The binder covers a surface of helices and loops, where hydrophobic side chains lie among arginines and other polar groups, on the small subunit of 3-isopropylmalate dehydratase from Alphaproteobacteria. All structures and binding effects here are predicted by computer, and none is measured.

The target sequence is: MIIAGRAWVFGDKIDTDVLAPGYAMKLPPEGLAQHCLEAVDPNFAKSVQPGDIVVAGANFGLGSSREQAAISLATLGVGAVLAKSFARIFYRNAINIGLPVVTIDLTQEIAAGDLLKLNLAAGSMTRLKDGYHRDLQPMPPHIIDILEAGGLMAQLKRKRGL

The starting design, an 85-residue helical minibinder, is: GIEKIKKKFLRKANKAFIPLADSRQDVQIAGIAAGESGTKKDKRAQKKAIKQHMKELKKFLRRVDKELKKKQKDIAKELKRQANQ

In silico complex, binder last:
């Protein structure tokens, strides 16, 4: 599973209210996604391109269990989230909807706009401009299968004849 | 009806997924600790986390198979009931 896109770099404690703000929760998914991260980067939702990569610090996705936080990122076409750590409920919700999540600290090494290439199965990240490389924790085949299917429910529907 | 039976299966599968997802995250956390420290203690904890995650995978697959068989039985019963209306 190969992901390539520009880096969007954020700090620690990007919570579910920053990802899916309460004041926009009544909107349909596409409308809610336009408010994703706007409290910390008002240009993110309108400028992000499919395959772009969110790079963040500790405790990404803390707060409530709202699935809309992960869904908003996926709706915008975010290819992966690379963070120092994830809240457990966000981590589960992300995999469940097919959003790749990788635990790694890159906030001191990666600048906004850097073009990154990820190989999730092999466990590698390369910055294209200079070849800067980091080993990632390789994702096992059963997790890759879920992510490529677009989430757990999509995988079960395809594989189990649902 | 049939959609209710399908929704019940998906809810049970999603609930069974929680320990699998948690154990996967534990593998990532343990792998980072082992990579940073390099100690034998942290490498053993990483191996233990991987073993536990594979155990949770077997449990998850068994649970999904069990619930799928139940779903298919429930669908067959519901189709027979609808045909008799």
């Amino acid at each position: 599973m190969i992901i390539a896109g520009r880096a969007w770099v954020f700090g620690d404690k990007i919570d579910t209210d920053v990802l899916a703000p309460g004041y926009a929760m009544k909107l349909p998914p596409e409308g809610l996604a336009q408010h994703c991260l706007e409290a910390v980067d008002p240009n993110f939702a309108k400028s992000v391109q499919p395959g772009d990569i969110v790079v963040a610090g500790a405790n990404f996705g803390l707060g409530s269990s709202r699935e809309q936080a992960a869904i908003s990122l996926a709706t915008l076409g975010v290819g992966a989230v690379l963070a120092k750590s994830f809240a457990r409920i966000f981590y589960r919700n992300a995999i469940n909807i097919g959003l790749p999540v990788v635990t790694i600290d890159l906030t001191q090494e990666i600048a906004a706009g850097d073009l990154l290439k990820l190989n999730l199965a092999a466990g590698s990240m390369t910055r294209l401009k200079d070849g800067y490389h980091r080993d990632l924790q390789p994702m096992p085949p059963h997790i890759i299968d879920i992510l490529e299917a677009g989430g757990l429910m999509a995988q079960l529907k395809r594989k189990r004849g649902l | 009806g049939i959609e209710k039976i399908k929704k019940k299966f998906l809810r049970k599968a999603n609930k069974a997924f929680i320990p699998l997802a948690d154990s996967r995250q534990d593998v990532q956390i343990a792998g980072i600790a082992a990579g940073e420290s390099g100690t034998k203690k942290d490498k053993r904890a990483q191996k233990k986390a991987i073993k536990q995650h594979m155990k949770e995978l077997k449990k998850f697959l068994r649970r999904v198979d069990k619930e799928l068989k139940k779903k298919q039985k429930d669908i067959a019963k519901e189709l027979k009931r609808q045909a008799n209306q």

Each variant makes one change to the incumbent, the best design so far, and is compared with it.

A21R: keep or toss, binding-wise?

Toss; predicted binding worsens greatly. A21, in the binder's first helix, rests against target R92, and the arginine variant has no reliably modelled bound position. A long, positive side chain probably crowds this spot and repels R92.

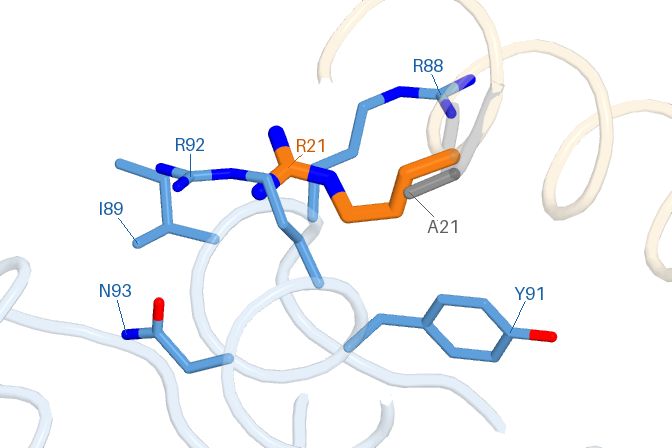
A21R is overlaid on the earlier design's pose, with the old side chain gray, the new one orange, and target residues including R88, Y91 and R92 blue. In every panel, a dashed line is a polar contact in that particular model; the discussion ignores those that don't recur across predictions.

True or false: the L57V variant is predicted to bind less tightly than the incumbent.

True, so leucine stays. L57, in the binder's second helix, lies against target H142, while valine makes no lasting contact, presumably because it is too short. Binder F60 also loses target L152, although binder L10 gains target L162.

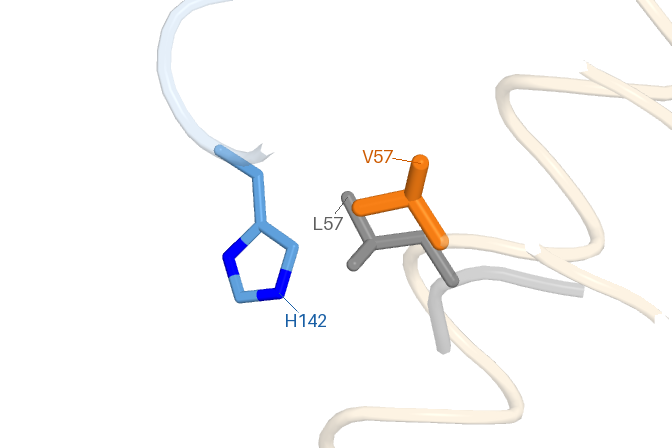
L57V is shown with target H142.

How does K71R affect the binder's recognition of the target?

Predicted recognition looks essentially the same, and the incumbent stands. K71, in the second helix, leans on target L162, which arginine only grazes. New contacts from binder F9 to target M153 and binder L68 to target L162 may make up the difference.

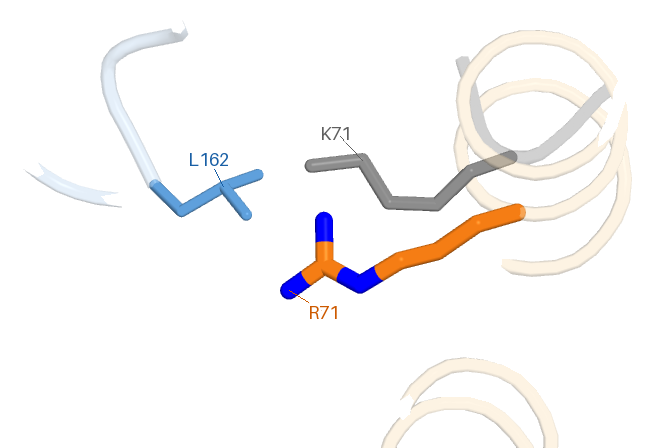
K71R is shown with target L162.

After L10E, does predicted binding go down?

No, it goes up, and this variant becomes the incumbent. Leucine and glutamate both meet target M153 from the first helix, and binder L68 gains contact with target L162. These contacts do not clearly explain the gain. A negative charge may suit the neighbourhood of target K157, though no salt bridge is modelled.

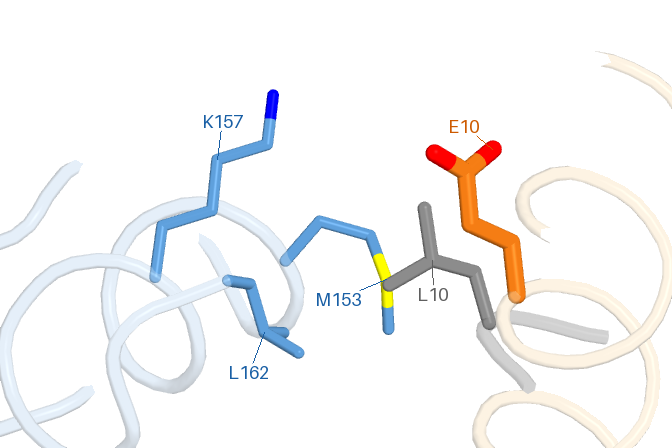
L10E is shown with target M153, K157 and L162.

Does D22P favour or disfavour binding?

It strongly disfavours predicted binding and is dropped. The backbone of binder D22 hydrogen-bonds to target R88, whereas the proline variant cannot be placed on the target with confidence. Proline lacks an amide hydrogen and constrains the backbone, so it probably distorts the first helix in the middle of the interface.

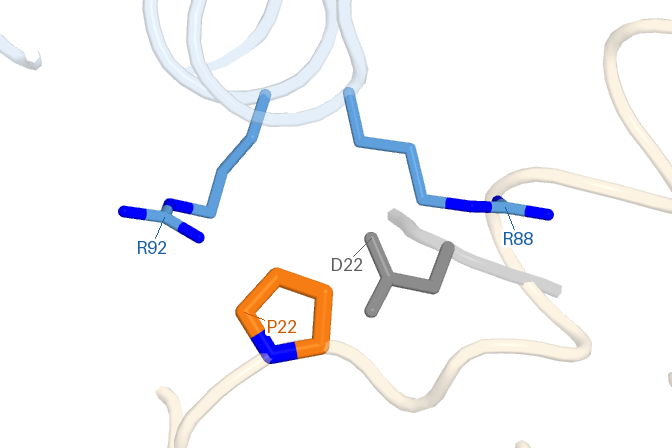
D22P is overlaid on the earlier design's pose, with target R88 and R92.

What is the predicted outcome of L68Y for complex formation?

It is about unaffected, so leucine stays. L68, in the second helix, touches target R160 and L162. Tyrosine keeps both and adds a hydrogen bond to the R160 backbone. That bond may merely replace one with water, bringing little net benefit.

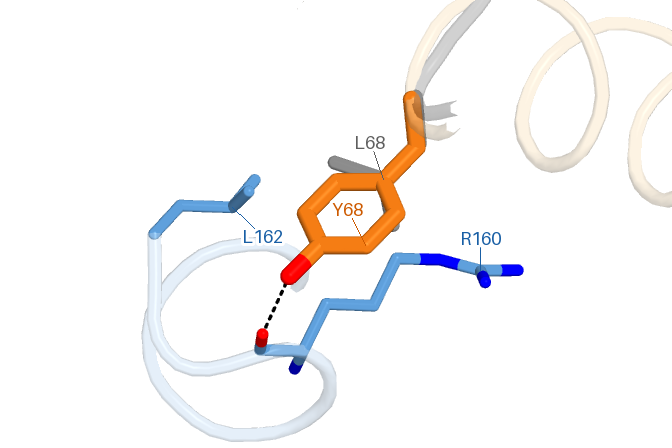
L68Y is shown with target R160 and L162.

L57Y: keep or toss?

Keep; predicted binding improves, and Y57 joins E10 in the incumbent. Like leucine, tyrosine sits against target H142, while binder H53 stops packing there but retains its hydrogen bond. Taken with the valine result, this suggests that position 57 needs reach, and that a broad aromatic ring suits the histidine.

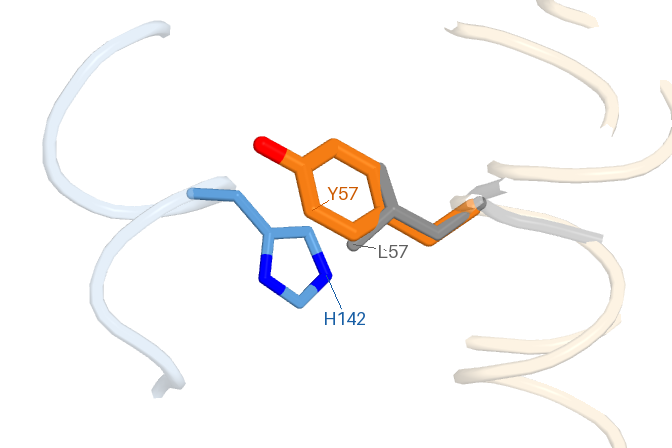
L57Y is shown with target H142.

True or false: the R24L variant is predicted to bind less tightly than the incumbent.

False; it is predicted to bind more tightly and becomes the incumbent. R24, in the first helix, contacts target Y91, P140 and I143 and hydrogen-bonds to the backbone of target P138. Leucine gives up that bond, keeps the packing and adds target I95 and M139. This largely hydrophobic pocket probably prefers a nonpolar occupant to a charged one. Elsewhere, binder V27 and Q28 gain target Q137, Q28 also reaches target V102, and binder F17 loses target I146.

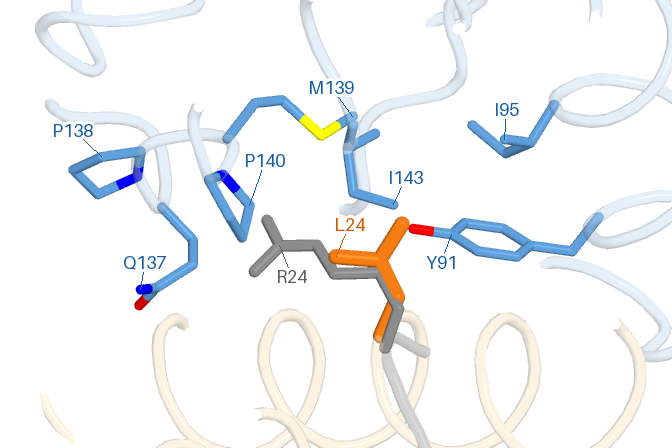
R24L is shown with target residues including Y91, I95, M139, P140 and I143.

What does Q46H do to recognition of the target?

Predicted recognition is much the same, and glutamine stays. Either side chain hydrogen-bonds from the second helix to target Q137, so histidine seems an adequate substitute. Binder Q28 loses target V102 and binder I32 loses target I104, at no evident cost.

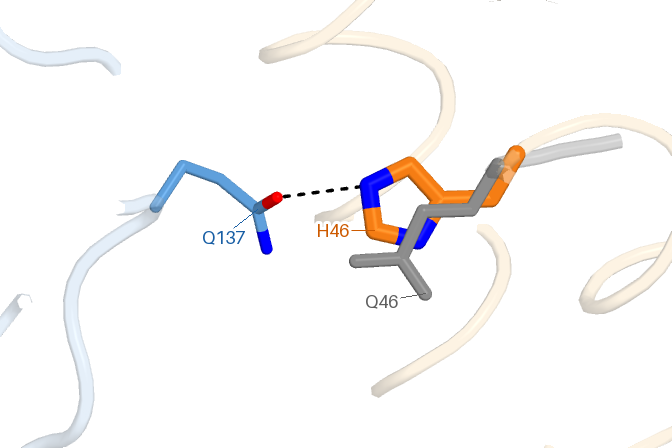
Q46H is shown with target Q137.

After H53A, does predicted binding go down?

Yes, it does, so histidine stays. H53, in the second helix, hydrogen-bonds to target H142, while alanine has no polar side chain and no persistent contact. Binder M54 also loses H142, and binder L24 loses target I95. The histidine may therefore help seat its neighbours as well as supplying a bond.

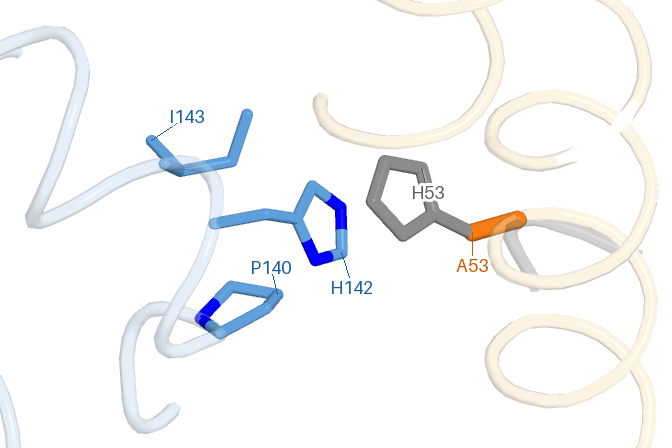
H53A is shown with target P140, H142 and I143.

Does F17R favour or disfavour binding?

It disfavours predicted binding and is set aside. From the first helix, F17 nestles among target R92, I95, N96 and L152. Arginine keeps all but I95, and binder N14 loses its hydrogen bond to N96. A positive charge probably fits poorly between nonpolar groups and R92. A new salt bridge from binder D22 to R92 and a contact from binder H53 to target I143 do not compensate.

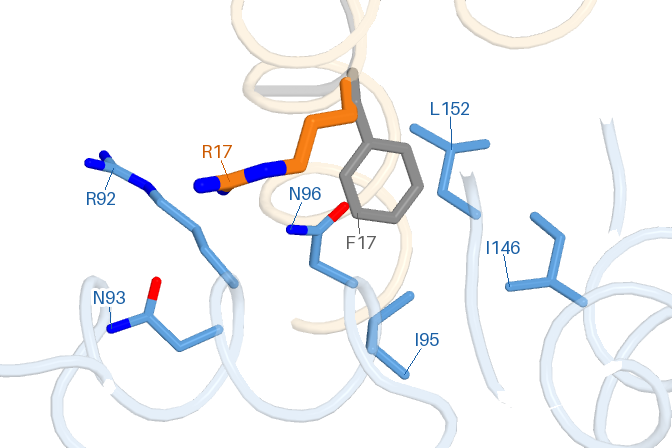
F17R is shown with target residues including R92, I95, N96 and L152.

What is the predicted outcome of Q25L for complex formation?

It is roughly unchanged, and the incumbent stands. Q25, in the first helix, lies against target R88 and Y91 and hydrogen-bonds to the backbone of target F86. Leucine retains only the packing, while binder F17 regains target I146. The bond appears dispensable, or its loss is offset.

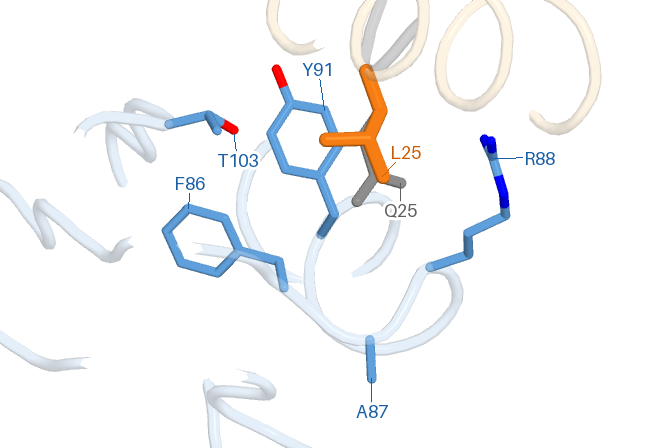
Q25L is shown with target residues including F86, R88 and Y91.

I18W: keep or toss?

Either would do; predicted binding is about level, and isoleucine stays. Both residues meet target R92 from the first helix, so the larger ring finds no new partner. Binder D22 gains a salt bridge to R92 and binder F17 reaches target I146, without a clear benefit.

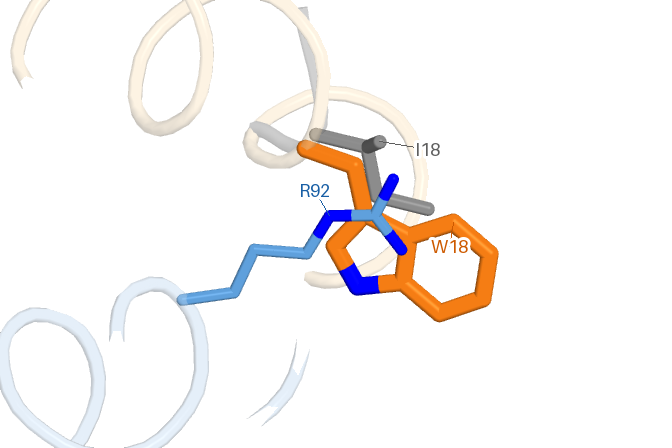
I18W is shown with target R92.

True or false: the N14E variant is predicted to bind less tightly than the incumbent.

False; predicted binding is roughly equal, and asparagine stays. N14, in the first helix, hydrogen-bonds to target N96. Glutamate loses that bond and sits near the like charge of target E67, while binder F17 gains target I146. The contacts do not readily explain why this is tolerated.

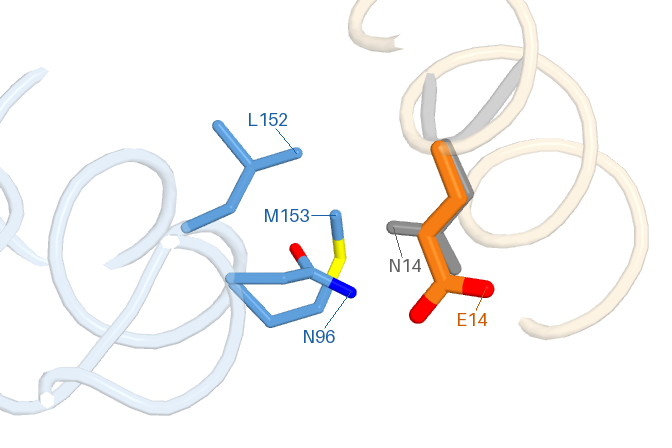
N14E is shown with target N96, L152 and M153.

How does A21W affect recognition of the target?

Predicted recognition suffers, so alanine stays. Alanine touches only target R92, whereas tryptophan also reaches target I95, N96, I143 and I146 and hydrogen-bonds to N96. Binder F9 gains target M153, and binder D22 forms a salt bridge with R92. However, binder N14 loses its bond to N96, and binder F17 loses I95 and N96. The ring seems to displace its own neighbours, which, together with A21R, suggests that this position needs a small residue.

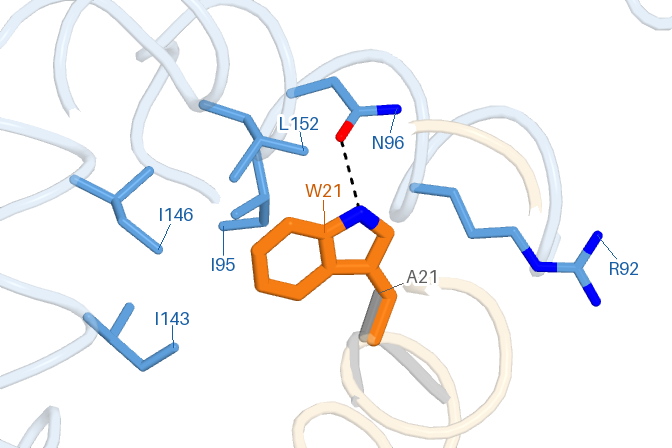
A21W is shown with target residues including R92, I95, N96 and I146.

The best design carries L10E, R24L and L57Y and is predicted to bind far better than the start, with a confidently modelled interface. Its sequence is: GIEKIKKKFERKANKAFIPLADSLQDVQIAGIAAGESGTKKDKRAQKKAIKQHMKEYKKFLRRVDKELKKKQKDIAKELKRQANQ

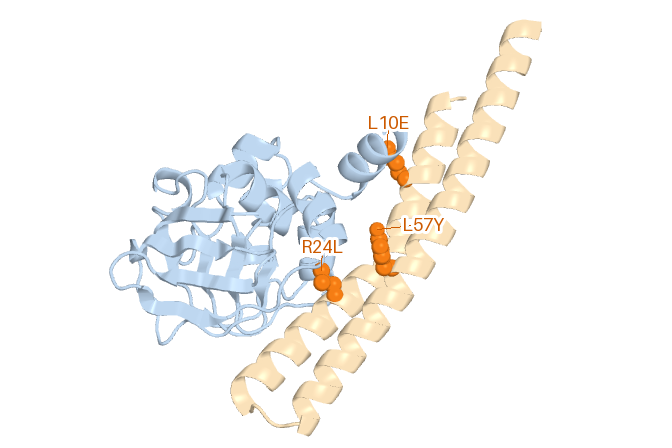
The final complex is shown with the target pale blue, the binder pale orange, and side chains that differ from the start as orange spheres.

What, then, does this target want from a binder?

Along the binder's first helix, the predictions favour nonpolar side chains at 17 and 24: phenylalanine against target I95 and L152, and leucine in the pocket around target Y91, M139 and I143. They also favour a small alanine at 21 and glutamate over leucine at 10. Binder D26 forms a salt bridge with target R88, and binder Q28 hydrogen-bonds to target Y91, V101 and T103, although no variant tests either position. On the second helix, the predictions favour engaging target H142 with a hydrogen-bonding histidine at 53 and an aromatic tyrosine at 57.

Binder positions 14, 18, 25, 46, 68 and 71 each tolerate the one substitute tried. The predictions argue against bulk at 21, arginine at 17 or 21, proline at 22, and shortened side chains at 53 or 57. They also suggest judging any added contact by what it costs the neighbouring residues.